# Editing a minibinder against a phage BON domain-containing protein

This site poses a mixed chemical problem: a strand, with backbone groups available for hydrogen bonding, lies beside a helix bearing both greasy and polar side chains. The target is a BON domain-containing protein from an uncultured Caudovirales phage, and the binder is an 89-residue minibinder.

Target sequence: MLAKRYALINADGVVVNCIVGALTPQQEQMILAAENSINGATQILGVEADTAMWIGGSYTDGAFIAPPAPEPLPEPLPEVITEPEI

Starting binder: SNYNPRAWLVEIFEDDDLKKEFGGDYWFIRIRPLRESPNEPIPADATATIVVKSEEQAIEAVRKMAEAGNMDVTFRREGDDIVAILRKR

Here is the predicted structure of the unmutated complex.
């Protein structure tokens, strides 16, 4: 599997963005700096392509945790996780 | 791969399939390395797509990336899209 995913995580452990694809280490640093300026990201973490993660969720102790109760209206950075399907 | 190019091609765009995938009216930044020699293959895993809220946020993100990498950036509008080249000084 060549595709990767990356989580951008802020100081509170919240996943503020995700990236699909692969990055060189130089790209990782450049993107982290940009995301820090825009949304406060302090960490960029590469994971396997099939790793579940959620914008608005958390990253704690090496695991991604889905966000709690849904926000009814979208925020500027969207939550990737929609309401549970029927 | 140990691919470390001195230049990056960056596209800023909208895409209906990606908007569906991410569940919102987002803009996207696609980044890939520029080839340093005619025969050098670009690794399939060297391309990434970044989600942003707007065209303005995308442009700001690309400028911040260039600053972080000590790179020069040039932007040009290509139809409805913006293309940027980031190149090491």
């Amino acid at each position: 599997m060549l595709a990767k995913r990356y989580a951008l995580i802020n100081a509170d452990g919240v996943v503020v963005n995700c990236i699909v694809g692969a990055l060189t280490p130089q790209q990782e640093q450049m993107i982290l700096a940009a995301e820090n300026s825009i949304n406060g990201a302090t960490q960029i973490l590469g994971v396997e392509a099939d790793t579940a993660m959620w914008i608005g969720g958390s990253y704690t102790d090496g695991a991604f945790i889905a966000p709690p109760a849904p926000e009814p209206l979208p925020e500027p950075l969207p939550e990737v996780i929609t309401e549970p399907e029927i | 791969s140990n691919y470390n190019p001195r230049a990056w091609l960056v596209e800023i765009f909208e895409d209906d399939d990606l908007k569906k995938e991410f569940g919102g009216d987002y803009w996207f930044i696609r980044i890939r390395p520029l080839r340093e020699s005619p025969n050098e293959p670009i690794p399939a895993d060297a391309t990434a797509t970044i989600v942003v809220k707007s065209e303005e946020q995308a442009i700001e993100a690309v400028r911040k990336m260039a600053e972080a990498g000590n790179m020069d950036v040039t932007f040009r509008r290509e139809g409805d899209d913006i293309v940027a080249i980031l190149r090491k000084r």

All structures and binding changes here come from computational predictions of each variant's interface, and none is measured.

At the start, the binder's third strand runs along target Asn17 to Leu23, and its second helix lies against target Met30 to Ile38. Every edit is made to the binder, always on the current lead, meaning the best design so far.

## Design 1: Trp8 to Leu and Tyr26 to Asp

Changing Trp8 to Leu and Tyr26 to Asp leaves predicted binding about the same. Trp8, in the first strand, rests on target Gln27, while leucine finds no lasting partner. Loop position 26 has none before or after. The binder shifts, losing backbone hydrogen bonds to target Val20 and Ala22 but bringing its Trp27 against target Gln27 and Met30, which may compensate. Neither edit is kept.

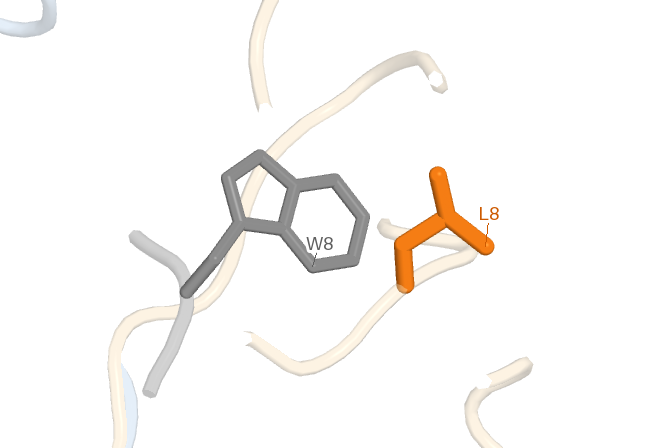
Trp8 to Leu, with the old binder overlaid on the new pose, the old side chain gray and the new orange; target residues, blue in other close-ups, are too distant to draw. Throughout, dashed lines are the polar contacts of just the one model drawn; the text counts only contacts that most of the models share.

## Design 2: Tyr3 to Phe and Phe22 to Leu

Consider Tyr3 to Phe with Phe22 to Leu, a pair expected to leave binding alone. Loop position 3 stops grazing target Thr24, and position 22, in the first helix, leaves target Cys18. The pose again shifts and sheds backbone bonds, perhaps offset as binder Ile12 and Trp27 meet the target helix. The starting design remains the current lead.

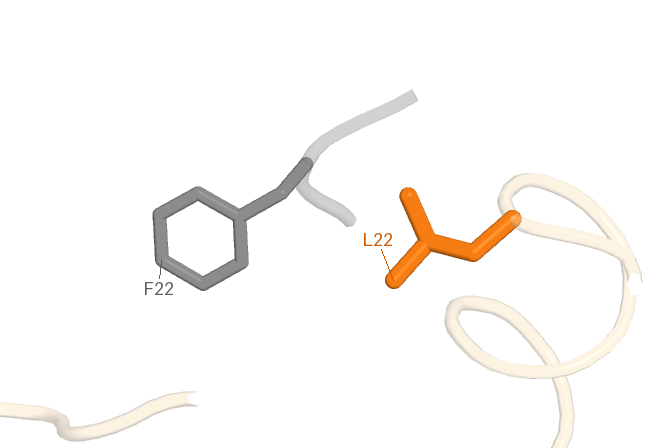
Phe22 to Leu, with the old binder overlaid on the new pose and no target residue near enough to draw.

## Design 3: Val51 to His

According to the prediction, the Val51 to His variant binds much like the current lead. Val51, in the third strand, makes a backbone hydrogen bond to target Asn17, which histidine only brushes. Backbone bonds to target Val20 and Ala22 also go, while gains include a salt bridge from binder Asp45 to target Lys4. The trade appears even, and valine stays.

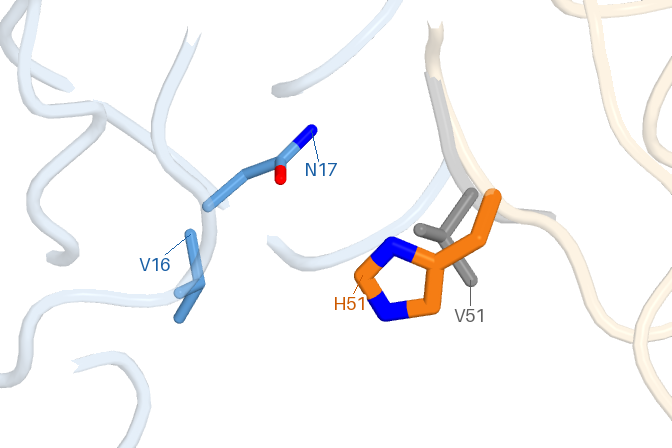
Val51 to His beside target Val16 and Asn17, with the old binder overlaid on the new pose.

## Design 4: Ala61 to Leu and Met71 to Phe

Changing Ala61 to Leu and Met71 to Phe improves predicted binding. Ala61, in the second helix, scarcely reaches target Ala34 and Ile38. Leucine sits against these and target Glu35, plausibly filling space between the helices. Position 71, in the fourth strand, stays on target Met30. Binder Glu21 also gains a salt bridge to target Arg5, and binder Val51 a backbone bond to target Cys18. The edits share the credit, and both enter the current lead.

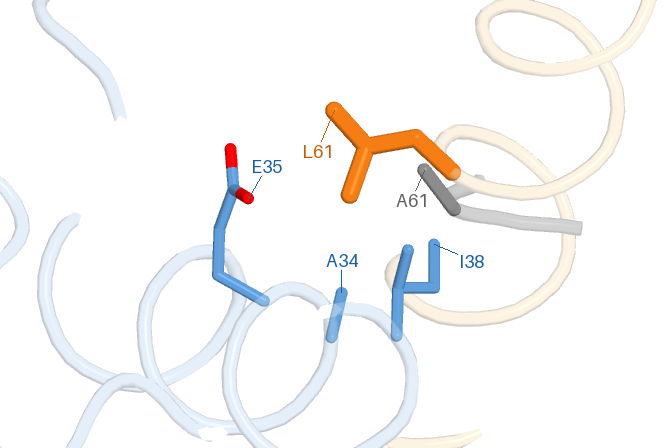
Ala61 to Leu with target Ala34, Glu35 and Ile38.

## Design 5: Ile50 to Tyr and Val51 to Trp

Consider Ile50 to Tyr with Val51 to Trp, which makes modelled binding far worse. Ile50 reaches from the third strand to target Ile19 and Ile31, bridging the target's strand and helix, whereas tyrosine keeps only Ile19. Trp51 lies against target Cys18 and Ile55 but lacks the backbone bonds to target Asn17 and Cys18. The large rings may prevent close strand pairing. Both are dropped.

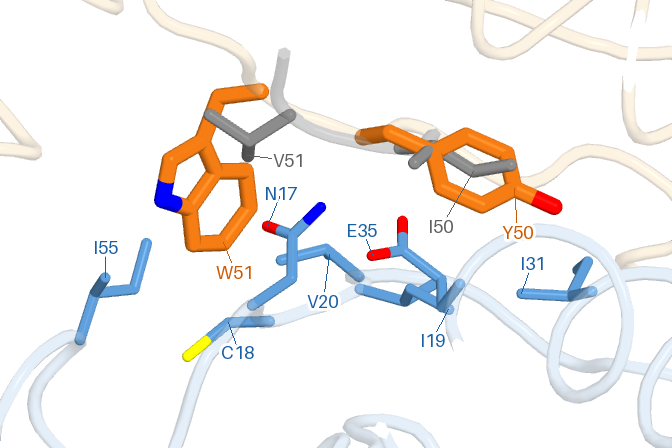
Ile50 to Tyr and Val51 to Trp with target Asn17 through Val20, Ile31, Glu35 and Ile55.

## Design 6: Asn4 to Ala and Leu61 to Asp

The variant with Asn4 to Ala and Leu61 to Asp is predicted to bind far worse than the current lead. Beforehand, loop residue Asn4 hydrogen-bonds to target Gln26, and Leu61 covers target Ala34, Glu35 and Ile38. The variant cannot be placed reliably, so its contacts are unknown. A carboxylate would plausibly be unwelcome on a greasy patch beside a glutamate, though losing Asn4 may also matter. Neither edit is kept.

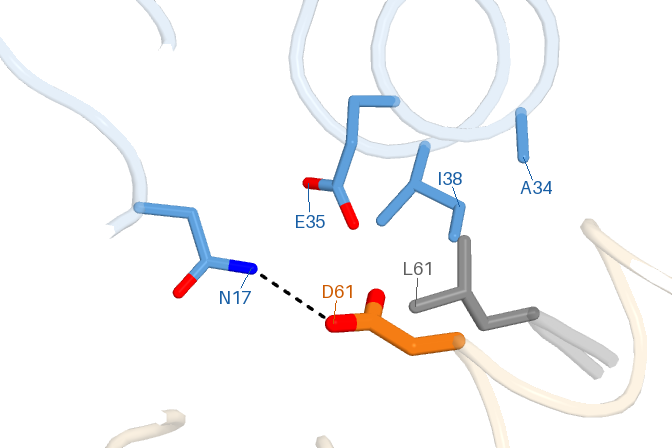
Leu61 to Asp with target Asn17, Ala34, Glu35 and Ile38.

## Design 7: Trp8 to Phe and Asn70 to Gly

Changing Trp8 to Phe and Asn70 to Gly makes little difference to computed binding. The smaller ring still rests on target Gln27, and loop position 70 has no persistent target contact either way. Phenylalanine seems able to stand in for tryptophan, but the current lead is unchanged.

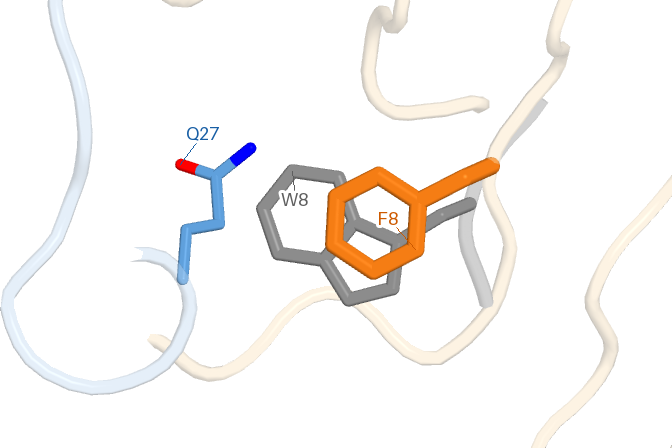
Trp8 to Phe beside target Gln27.

## Design 8: Asp45 to Trp and Ile50 to Gln

Consider Asp45 to Trp with Ile50 to Gln, which sharply worsens predicted binding. Loop position 45 loses its contact with target Met1. Gln50 keeps target Ile19 and hydrogen-bonds to target Glu35, but gives up target Ile31. A polar amide may be a poor replacement for hydrocarbon between isoleucines, although its cost cannot be separated from the loop edit's. Both are discarded.

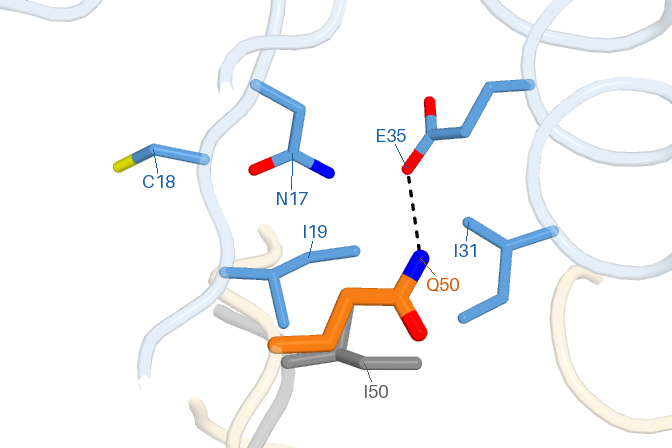
Ile50 to Gln with target Asn17, Cys18, Ile19, Ile31 and Glu35.

## Design 9: Asp45 to Leu and Met65 to Phe

According to the prediction, the variant with Asp45 to Leu and Met65 to Phe binds far worse than the current lead. Before the edits, Asp45 touches target Met1, and Met65, in the second helix, nestles among target Met30, Ile31 and Ala34. No trustworthy pose emerges afterward. A rigid ring may not fit where flexible methionine does, or the aspartate may matter, as design 8 also removes it. The current lead stands.

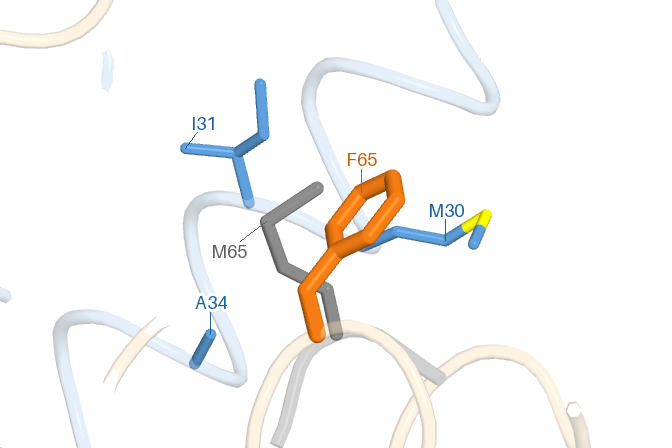
Met65 to Phe with target Met30, Ile31 and Ala34.

## Design 10: Ile50 to Lys and Phe71 to Met

Changing Ile50 to Lys and Phe71 to Met weakens modelled binding. Lysine preserves contact with target Ile19 and Ile31 and adds a salt bridge to target Glu35, while position 71 remains on target Met30. The contacts alone do not explain the loss. Burying a charge may cost more than the salt bridge returns. Neither edit goes forward.

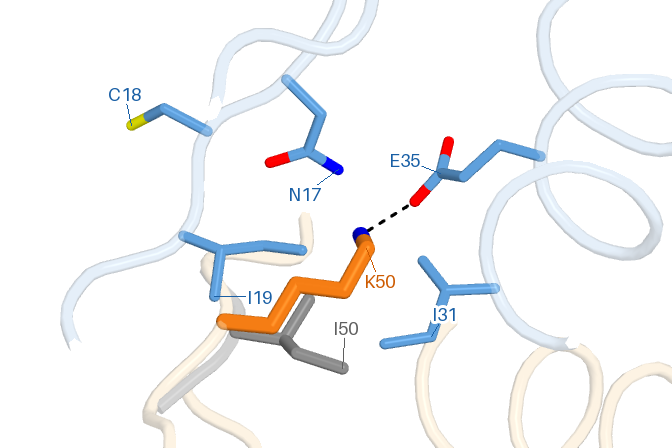
Ile50 to Lys with target Asn17, Cys18, Ile19, Ile31 and Glu35.

## Design 11: Pro5 to Ala and Thr49 to Asp

Consider Pro5 to Ala with Thr49 to Asp, a pair expected to improve binding. Loop residue Pro5 has no stable partner, whereas Ala5 makes a backbone hydrogen bond to target Gln26. Replacing proline frees a backbone NH and loosens the chain, either of which could allow this. Position 49, in the third strand, keeps its backbone pairing with target Val20. Both edits join the current lead, their separate effects unresolved.

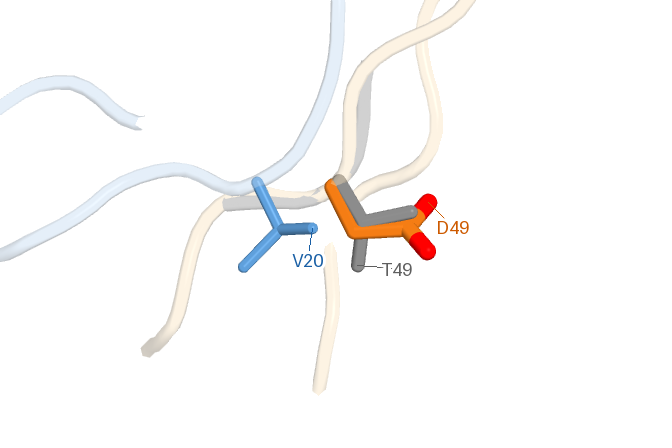
Thr49 to Asp beside target Val20.

## Design 12: Tyr3 to Ile

The Tyr3 to Ile variant is predicted to bind better than the current lead. The loop residue itself contributes little contact, skimming target Thr24 before and Gln26 after. Elsewhere, binder Pro43 settles on target Thr24, binder Ala46 forms a backbone bond to target Gln27, and binder Met65 regains target Met30, though some other packing is lost. The benefit is probably indirect, with the smaller side chain letting the neighbouring loop approach. Ile3 is carried forward.

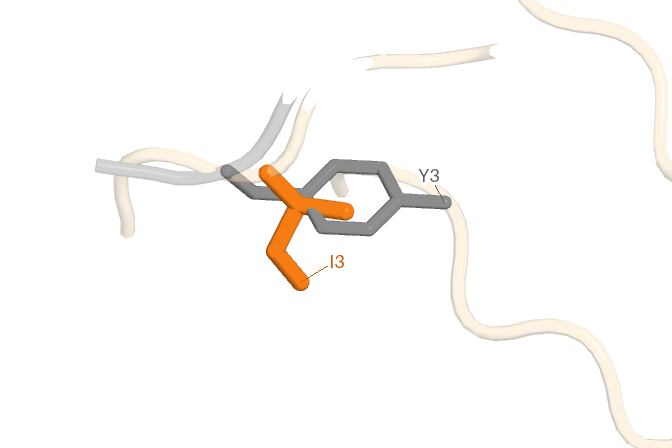
Tyr3 to Ile, with no target residue near enough to draw.

## Design 13: Asn4 to Phe

Changing Asn4 to Phe makes predicted binding worse. Either side chain lies against target Gln26, so the local contacts offer little explanation, although binder Ala68 loses a backbone bond to target Gln29. A small amide may suit this polar neighbour better than a greasy ring does. Asn4 stays.

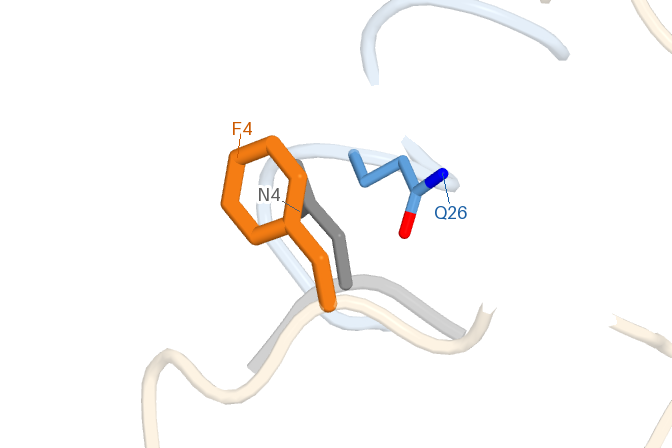
Asn4 to Phe beside target Gln26.

## Design 14: Gly69 to Val

Consider Gly69 to Val, which leaves computed binding about level. Glycine, at the end of the second helix, hardly reaches target Met30. Valine makes fuller contact, as do binder Trp8 and Ala68, but binder Phe71 loses its hold on that methionine. The packing seems merely redistributed, and the edit is not kept.

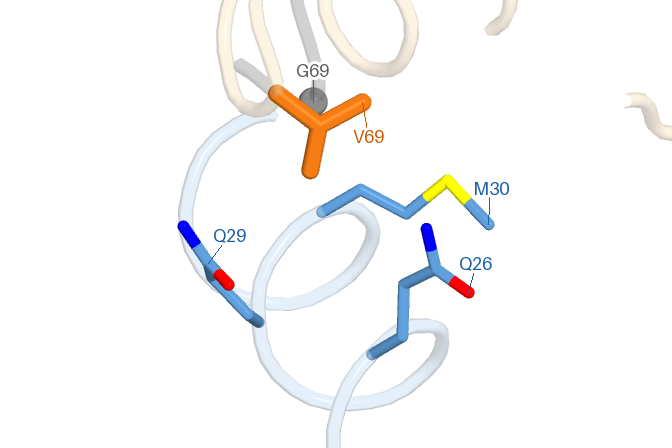
Gly69 to Val with target Gln26, Gln29 and Met30.

## Design 15: Trp8 to Phe and Val52 to Ala

According to the prediction, the variant with Trp8 to Phe and Val52 to Ala binds better than the current lead. Phe8 retains tryptophan's contacts with target Gln26 and Gln27 and adds target Met30. Position 52, in the third strand, has no lasting target contact in either form. Because Phe8 brings no evident gain in design 7, the improvement may depend on the intervening edits or on an indirect effect of Ala52. Both edits are kept.

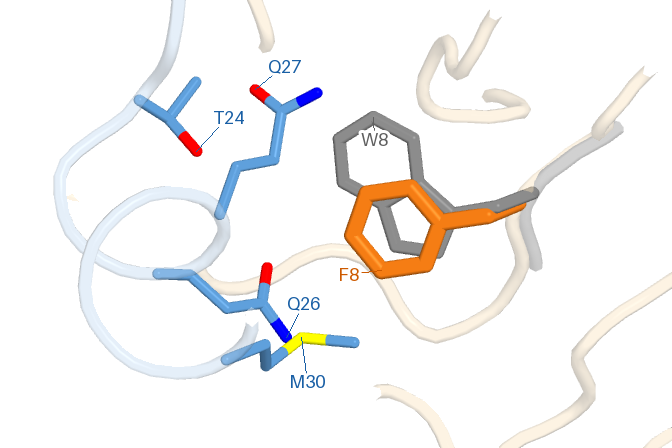
Trp8 to Phe with target Thr24, Gln26, Gln27 and Met30.

## Design 16: Phe8 to Tyr and Phe71 to Asp

Changing Phe8 to Tyr and Phe71 to Asp weakens expected binding. Tyr8 keeps the ring's contacts and adds a hydrogen bond to target Gln26, but Asp71 only grazes target Met30, where phenylalanine rested. A short, charged group is plausibly a poor partner for methionine, although the new hydroxyl could carry its own cost. Both edits are set aside.

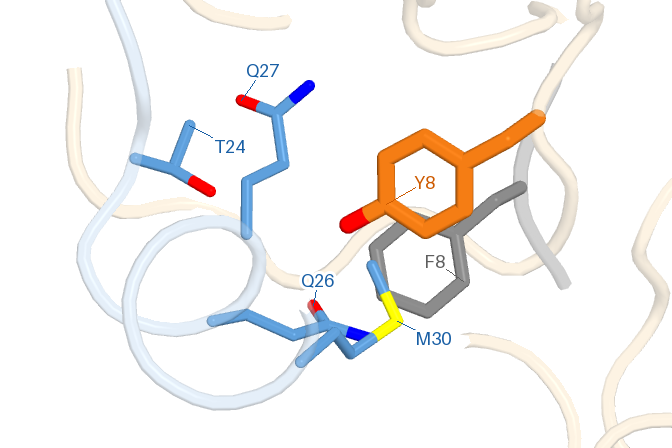
Phe8 to Tyr with target Thr24, Gln26, Gln27 and Met30.

## Design 17: Leu61 to Tyr

Consider Leu61 to Tyr, which is predicted to leave binding much as it is. Tyrosine covers the same target Ala34, Glu35 and Ile38 and hydrogen-bonds to the glutamate. Meanwhile, binder Val51 loses its backbone bond to target Cys18, and binder Lys64 leaves target Ile38. The patch seems to accept a ring without rewarding it, so leucine stays.

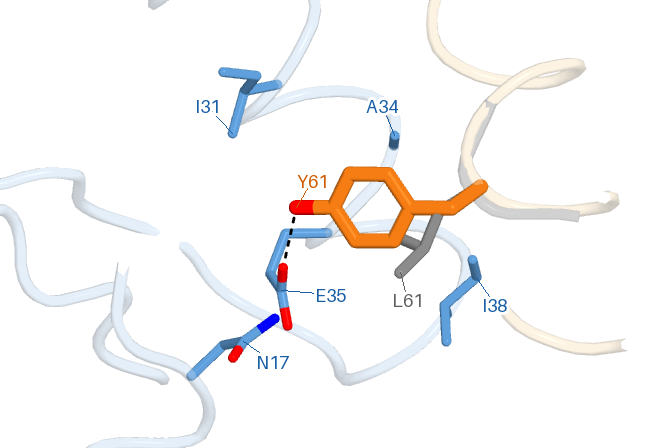
Leu61 to Tyr with target Asn17, Ile31, Ala34, Glu35 and Ile38.

## Design 18: Phe22 to Val and Phe71 to Met

The variant with Phe22 to Val and Phe71 to Met is computed to bind about as well as the current lead. Position 22 gives up target Cys18 and Val20, and Met71 only brushes target Gln26 and Met30, while binder Ala68 gains contact with the latter. Neither ring appears essential in this setting. The current lead is retained.

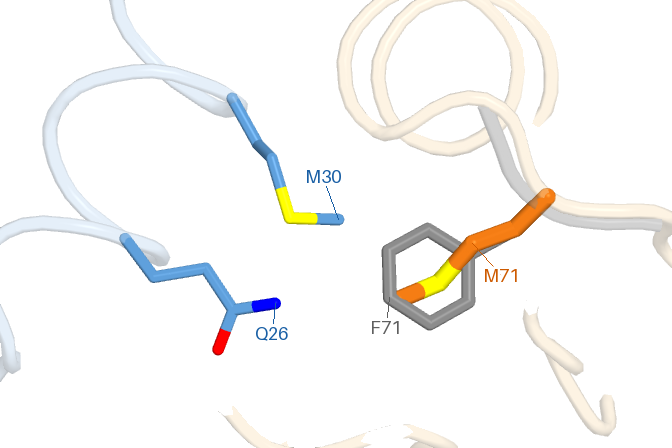
Phe71 to Met with target Gln26 and Met30.

## The final design

The best design overall is design 15, with a confidently modelled interface and far better predicted binding than the start. It carries Tyr3 to Ile, Pro5 to Ala, Trp8 to Phe, Thr49 to Asp, Val52 to Ala, Ala61 to Leu and Met71 to Phe.

Final binder: SNINARAFLVEIFEDDDLKKEFGGDYWFIRIRPLRESPNEPIPADATADIVAKSEEQAIELVRKMAEAGNFDVTFRREGDDIVAILRKR

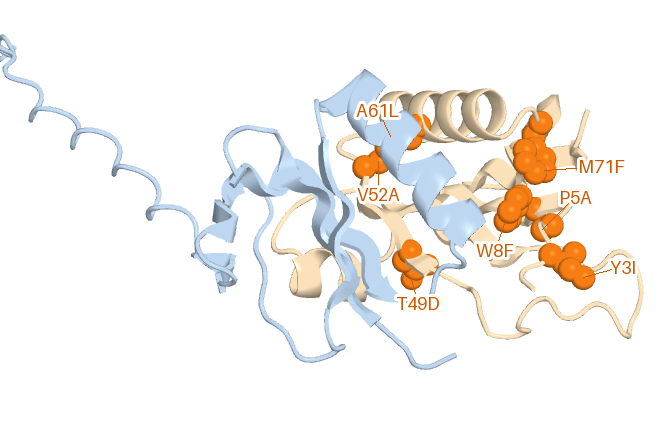
The final complex, with the target pale blue, the binder pale orange and side chains that differ from the start as orange spheres.

## What this target wants from a binder

The predictions favor backbone pairing along the target strand beside a fitted hydrophobic core. Binder positions 47, 49 and 51 bond to the backbone of target Ala22, Val20 and Cys18. Binder Ile50 spans target Ile19 and Ile31, binder Met65 meets target Met30 and Ile31, and leucine or tyrosine at binder position 61 covers target Ala34, Glu35 and Ile38.

Around target Gln26, Gln27 and Met30, the favored binder has phenylalanine at position 8, phenylalanine or methionine at 71, and a loop carrying Ile3, Asn4 and Ala5. Single edits support the choices at 3 and 4.

The predictions argue against phenylalanine at binder position 4. With less certainty, since the edits come in pairs, they also disfavor aspartate at 61 or 71, large rings at 50, 51 or 65, polar side chains at 50, and greasy replacements for Asp45. No design that adds a side-chain hydrogen bond or salt bridge to target Glu35 improves predicted binding, so such a bond appears a poor reason to disturb the nonpolar packing.